Researcher: The target is a Bacillota protein containing a resolvase/invertase-type recombinase catalytic domain, and our sequence may be just that domain. Where does the binder sit?

Modeller: On a largely nonpolar surface of helices, strands and the C-terminal tail. The structures and binding outcomes here all come from computation, and none is measured.

Researcher: The target sequence is: MEKYGYIRVSTKDQNPERQSAAFEKYGIRSENVYLDKASGKNFERPAYQKMLKMVKKGDVITIKSIDRLGRNYGEILDQWRFITKDLSAGIEVLDIIILFI

The starting binder, a nanobody, is: EVQLVESGGGLVQAGGSLRLSCAASGRTDLTLLMGWFRQAPGKERTFVARITSAGLVTYYADSVKGRFTISRDNAKNTVYLQMNSLKPEDTAIYYCAALYLDPGLSITRYWGQGTQVTVSS

Folding the sequences together gives this model.
């Protein structure tokens, strides 16, 4: 089982090292952290796609919030289904686990 | 929307085992997390265990680690709580809970009706 982290920075958050360090505390190796930067209205996610190619059955992807999977409800649901059903991998969303402590 | 129905509660002697079930229906592919909480008489509802929708990530309250196991059967949309080495302190109403992603990207917590577990010494 490998653990991956995915970061998508916006123009408001320009410090990816802080987010990468947080993932390291969560047990995610720095080489398994993938990062995309927002670039205008183009929402291509090359690092996300590279990460998905590395992910195997039983691996776990960690993201801060659900909106890292897409810009709208349909995209988020499609990516959630792809990761959990097609890839048979887990997703952990840090912002929602606090509701179940 | 999602509906949650618990079953499997009952009376058991200390040291015994019990398995709770939580059947989910409705738009279950929009549930991000499911889990169990419990409420002892005169106390607040507290977290017991949680499991992700793929069933690959689990987390437990310290008081139940090593004794309780959460699992799920995705074909049945059902989450289980296997409770072993039960203690009188485990006596409570056990509630199934789910975090549901709404179309507006807000997250709503849904509760089941609860099932009573009573552990006698």
């Amino acid at each position: 089982m490998e653990k991956y982290g995915y970061i998508r920075v916006s123009t408001k958050d320009q410090n990816p090292e802080r987010q990468s360090a947080a993932f390291e505390k969560y047990g995610i190796r720095s080489e398994n952290v993938y990062l995309d930067k927002a670039s205008g209205k183009n929402f291509e996610r090359p690092a996300y796609q590279k990460m998905l190619k590395m992910v195997k059955k039983g691996d776990v992807i960690t993201i801060k919030s659900i909106d890292r999977l897409g810009r709208n409800y349909g995209e988020i649901l499609d990516q959630w289904r792809f990761i959990t059903k097609d890839l048979s991998a887990g997703i952990e969303v840090l912002d929602i686990i606090i509701l179940f402590i | 929307e999602v509906q949650l129905v618990e079953s499997g509660g009952g009376l058991v002697q200390a040291g015994g085992s019990l398995r709770l079930s939580c059947a989910a229906s409705g738009r279950t592919d929009l549930t991000l997390l499911m889990g169990w909480f419990r409420q002892a008489p005169g106390k607040e509802r507290t977290f017991v265990a949680r499991i992700t929708s793929a069933g690959l990530v689990t987390y437990y309250a310290d008081s139940v680690k090593g004794r309780f196991t959460i699992s799920r059967d995705n074909a049945k949309n059902t989450v289980y709580l296997q409770m072993n080495s039960l203690k009188p302190e485990d006596t409570a109403i056990y509630y199934c809970a789910a975090l549901y992603l709404d179309p507006g990207l807000s997250i709503t917590r849904y509760w089941g009706q609860g099932t009573q577990v009573t552990v006698s010494s």

Numbering runs sequentially along each chain, with no antibody scheme. The binder's Leu32, in CDR1, rests against the target's Trp80 and Ile96. Would L32R change binding?

Modeller: Yes, predicted binding is weaker. Arginine keeps Trp80 but loses Ile96, although binder Val57 gains target Glu92. A charge probably suits this nonpolar patch poorly.

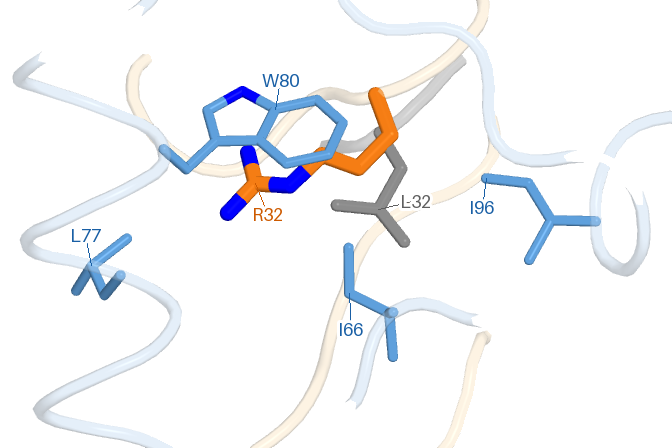
L32R near target Ile66, Leu77, Trp80 and Ile96, with the old side chain gray, the new one orange and target residues blue. These views use one predicted model apiece and draw its polar contacts as dashes; the discussion ignores those that don't recur across predictions.

Researcher: Pro103, in the binder's CDR3, lies against target Tyr73. True or false: the P103R mutant would outperform the starting design.

Modeller: False, the two are predicted to tie. Arginine also lies against Tyr73, so proline's ring seems dispensable. We keep the starting design.

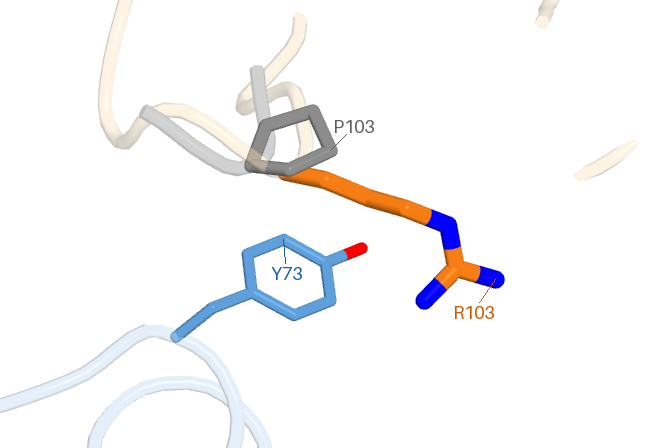
P103R beside target Tyr73.

Researcher: The binder's Ser53, in CDR2, only grazes target Trp80 and Thr84. Does S53V do anything to binding?

Modeller: Not really, it's neutral in the model. Valine settles against Trp80, but that extra nonpolar contact apparently adds too little to matter.

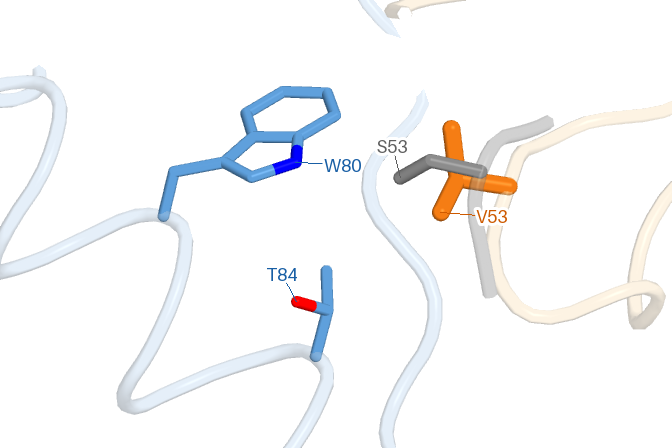
S53V with target Trp80 and Thr84.

Researcher: Binder Leu56, also in CDR2, meets target Gly58 and Ala89. Would L56I make it bind any differently?

Modeller: No, predicted binding is essentially unchanged. Isoleucine keeps Ala89 and trades Gly58 for Gly90, probably an even exchange between similar side chains.

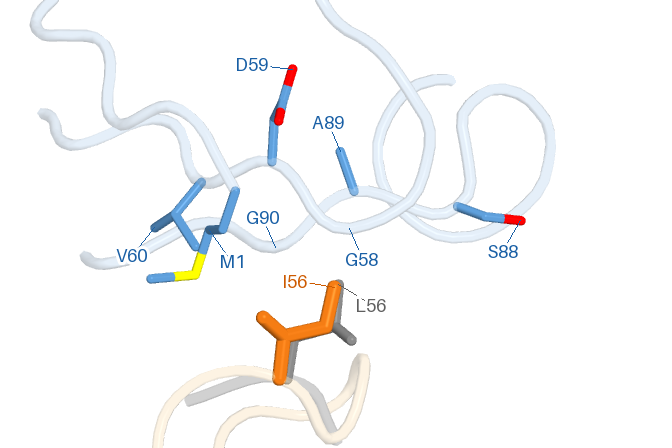
L56I near target Gly58, Ala89 and Gly90.

Researcher: Ile107, in the binder's CDR3, sits on target Ile96. True or false: I107V would bind better.

Modeller: False, the prediction is a tie. The shorter valine only brushes target Ile96 and Leu99, suggesting that close packing here is not essential.

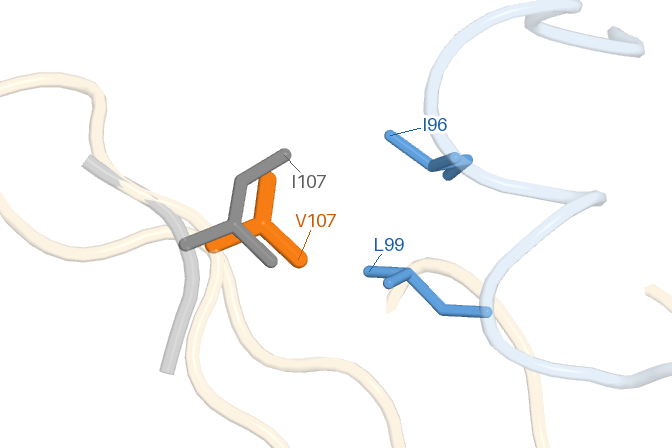
I107V with target Ile96 and Leu99.

Researcher: Back at binder Pro103, against target Tyr73, does P103M have any effect?

Modeller: Not really, it's predicted to be neutral. Methionine keeps the Tyr73 contact, as arginine does, so this position appears tolerant of quite different chemistry.

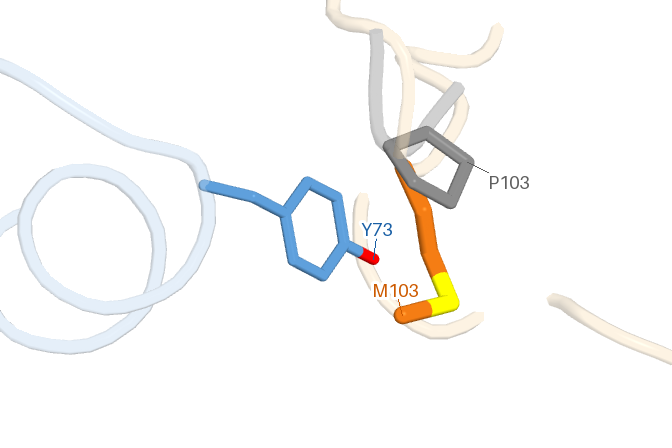
P103M beside target Tyr73.

Researcher: The binder's Leu33, in CDR1, nestles against target Ile97 and Phe100. Would L33N alter binding?

Modeller: Yes, predicted binding is far weaker. The model cannot place this mutant confidently, so its contacts are unknown. Asparagine is near leucine's size but polar, and burying its amide against those hydrophobic residues is probably costly.

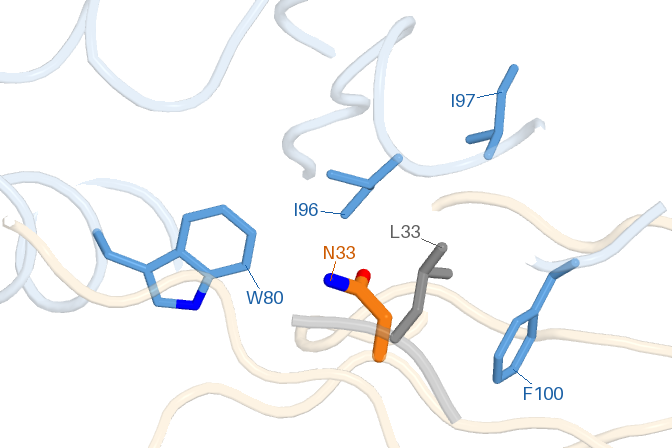
L33N laid onto the earlier design's pose, near target Ile97 and Phe100.

Researcher: Binder Thr52, in CDR2, makes only glancing contact with target Ile91. True or false: T52G would beat the starting design.

Modeller: True, it is predicted to bind better, and becomes the best design so far. Glycine just skims target Glu92, while binder Val57 now rests against that residue. Removing the side chain may let CDR2 settle closer, though the Val57 contact also appears with L32R and so guarantees nothing alone.

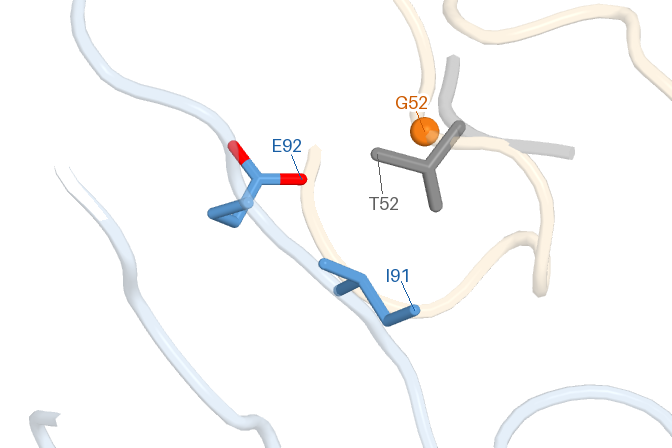
T52G near target Ile91 and Glu92.

Researcher: With Gly52 carried forward, the binder's Tyr100, in CDR3, has no consistent target contact. Does Y100R do anything?

Modeller: Not really, the computed effect is neutral. Arginine forms a hydrogen bond to target Tyr73, while binder Leu105 loses target Ile76. The gain and loss may cancel.

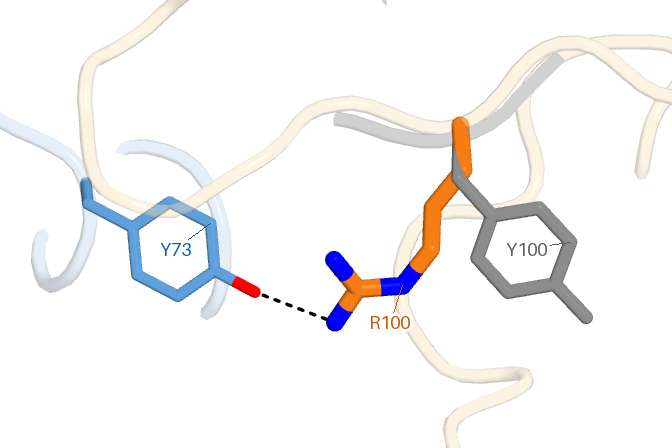
Y100R with target Tyr73.

Researcher: The binder's Leu99, in CDR3, touches the target's Ile96, Leu99 and Phe100. Would L99T bind differently from the best design so far?

Modeller: Yes, more weakly, by prediction. Threonine retains only Phe100, and binder Leu33 loses target Ile97. Its hydroxyl is probably unwelcome in such nonpolar surroundings.

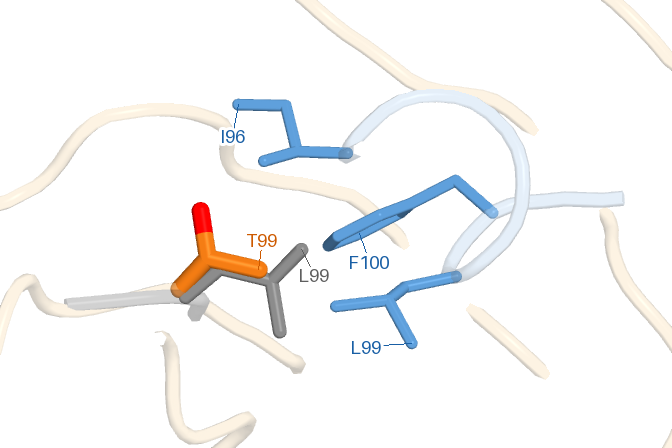
L99T with target Ile96, Leu99 and Phe100.

Researcher: Take the same leucine and its nonpolar neighbours. True or false: L99I would outperform the best design so far.

Modeller: False, they tie in the model. Isoleucine preserves the contacts with target Ile96, Leu99 and Phe100. It branches like threonine, which points to polarity rather than branching as threonine's problem.

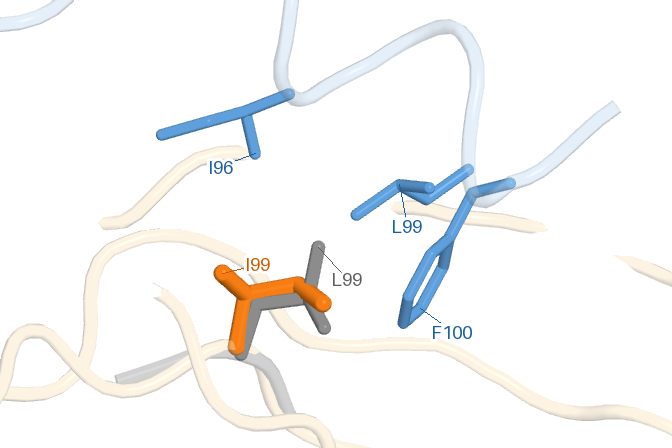
L99I with target Ile96, Leu99 and Phe100.

Researcher: And does L99A, replacing that same leucine, affect binding?

Modeller: Yes, it strengthens predicted binding, so Ala99 joins Gly52 in the best design so far. Alanine touches only target Phe100, just as threonine does, so contacts alone don't explain the gain. A small nonpolar side chain may ease crowding without burying a hydroxyl.

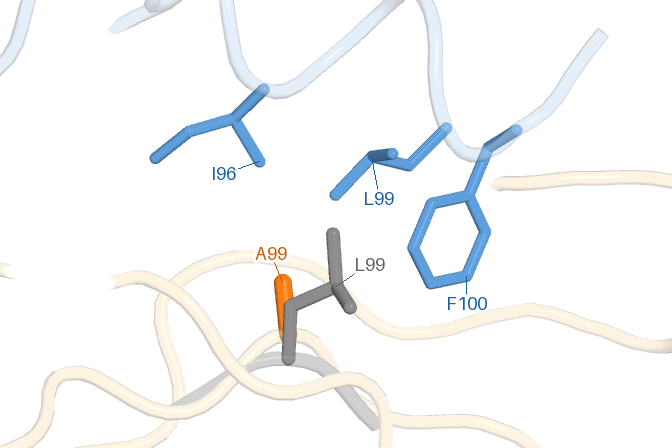
L99A with target Ile96, Leu99 and Phe100.

Researcher: Binder Leu105, in CDR3, leans on target Tyr73 and Ile76. Would L105V make a difference?

Modeller: No, essentially none is predicted. Valine keeps both partners, so the smaller side chain seems sufficient. Elsewhere, binder Leu101 gains target Leu77, and binder Ser53 loses its contact with target Trp80.

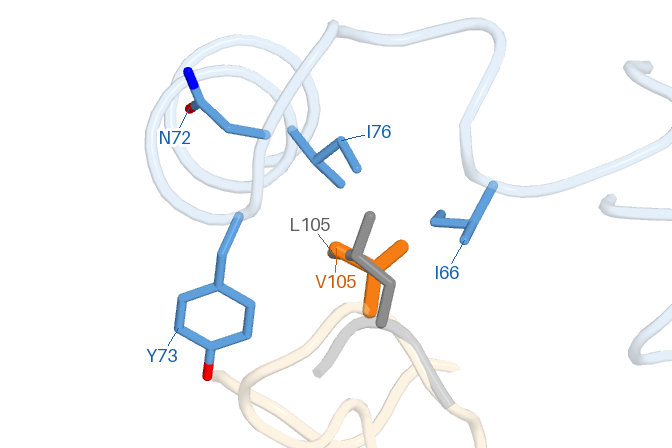
L105V near target Tyr73 and Ile76.

Researcher: Return to binder Leu32, against target Trp80 and Ile96. True or false: L32W would improve on the best design so far.

Modeller: False, it is predicted to underperform. Tryptophan keeps those partners and also reaches target Ile66, Leu69 and Ile76, yet touching more doesn't help. Its bulk may strain the fit. Together with L32R, this suggests a preference for a medium-sized nonpolar residue.

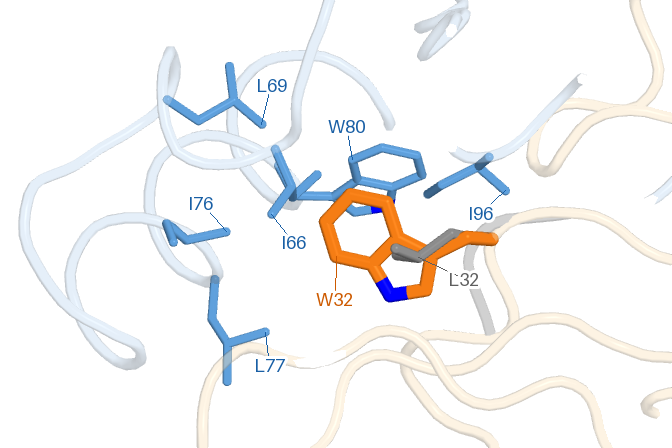
L32W among target Ile66, Leu69, Ile76, Trp80 and Ile96.

Researcher: The binder's Ala99 now rests on target Phe100. Does A99G do anything to binding?

Modeller: Yes, it greatly weakens predicted binding. Glycine hardly reaches Phe100, and binder Leu101 loses its backbone hydrogen bond to target Tyr73. Binder Arg27 also moves away from the like-charged target Arg81, evidently without compensating. Losing the methyl group probably leaves a gap and loosens CDR3.

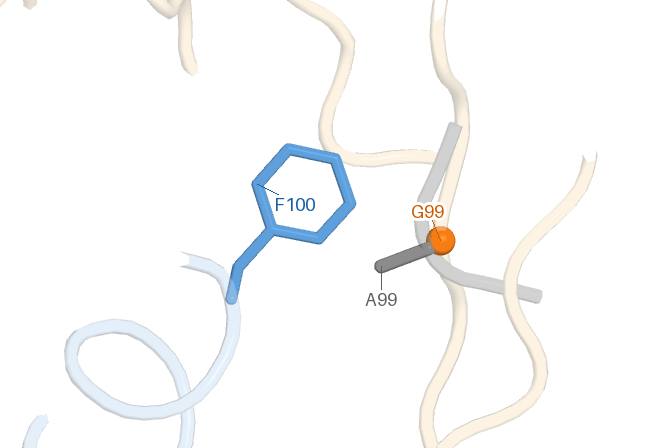
A99G near target Phe100, with the old binder laid onto the new pose.

Researcher: Binder Ala54, in CDR2, lightly brushes target Ala89 and Gly90. Would A54T change how it binds?

Modeller: Yes, it is expected to bind more strongly, making this mutant the best design so far. Threonine sits against target Thr84, although binder Ser53 loses target Trp80. The larger side chain probably bridges a gap that alanine leaves open.

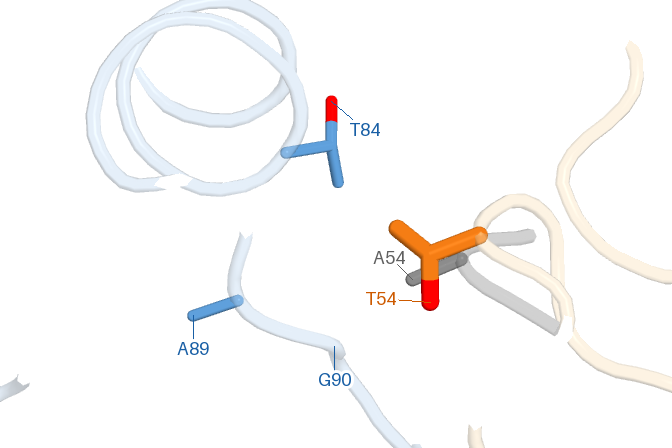
A54T with target Thr84, Ala89 and Gly90.

Researcher: The binder's Arg109, in CDR3, hydrogen-bonds to the backbone of target Leu99 and lies against target Phe100. True or false: R109Y would outperform the best design so far.

Modeller: False, predicted binding is weaker. Tyrosine touches both residues but lacks the hydrogen bond, and binder Ala99 loses target Phe100. The ring apparently cannot replace arginine's long reach to the backbone.

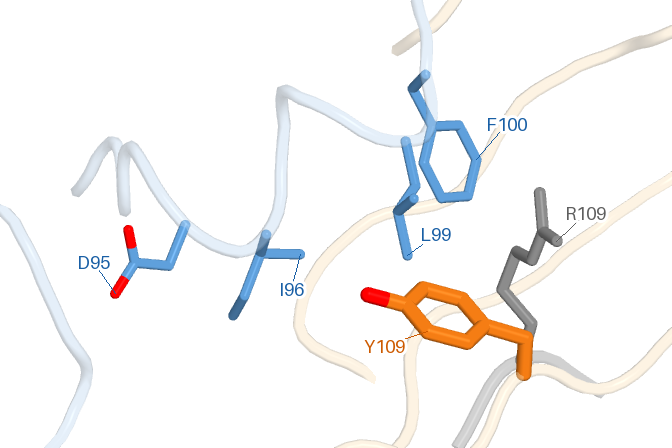
R109Y near target Leu99 and Phe100.

Researcher: Which design comes out best overall?

Modeller: The one combining T52G, L99A and A54T. It is predicted to bind far better than the start, with a confidently modelled interface. Its sequence is: EVQLVESGGGLVQAGGSLRLSCAASGRTDLTLLMGWFRQAPGKERTFVARIGSTGLVTYYADSVKGRFTISRDNAKNTVYLQMNSLKPEDTAIYYCAAAYLDPGLSITRYWGQGTQVTVSS

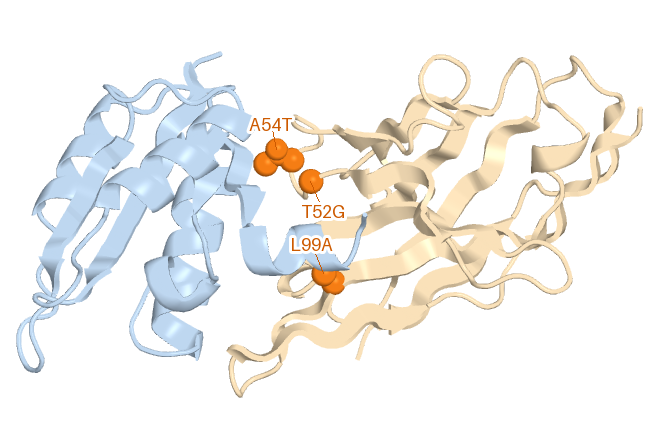
The final complex, with the target pale blue, the binder pale orange and side chains that differ from the start as orange spheres.

Researcher: So what does this target want from a binder?

Modeller: The predictions favor a nonpolar cradle for target Phe100, built from binder Leu33, Phe37, Phe47, Ala97 and Ala99. Binder Arg50 and Arg109 flank it and hydrogen-bond to the target's backbone. Binder Leu32 covers target Trp80 and Ile96, while Leu30, Leu101 and Leu105 gather around target Tyr73, and Asp29 forms a salt bridge with target Arg81. Several of these residues are never mutated, so their importance is inferred from the structure.

Among the binder positions tested, the predictions favor leucine at 32 and 33, alanine at 99, arginine at 109, glycine at 52 and threonine at 54. Positions 53, 56, 100, 103, 105 and 107 tolerate the mutations tried without gaining. The model argues against charge or great bulk at 32, polar replacements at 33 and 99, removing the side chain at 99, and giving up the hydrogen bond at 109. Fit and matching chemistry appear to matter more than how much of the target a side chain touches.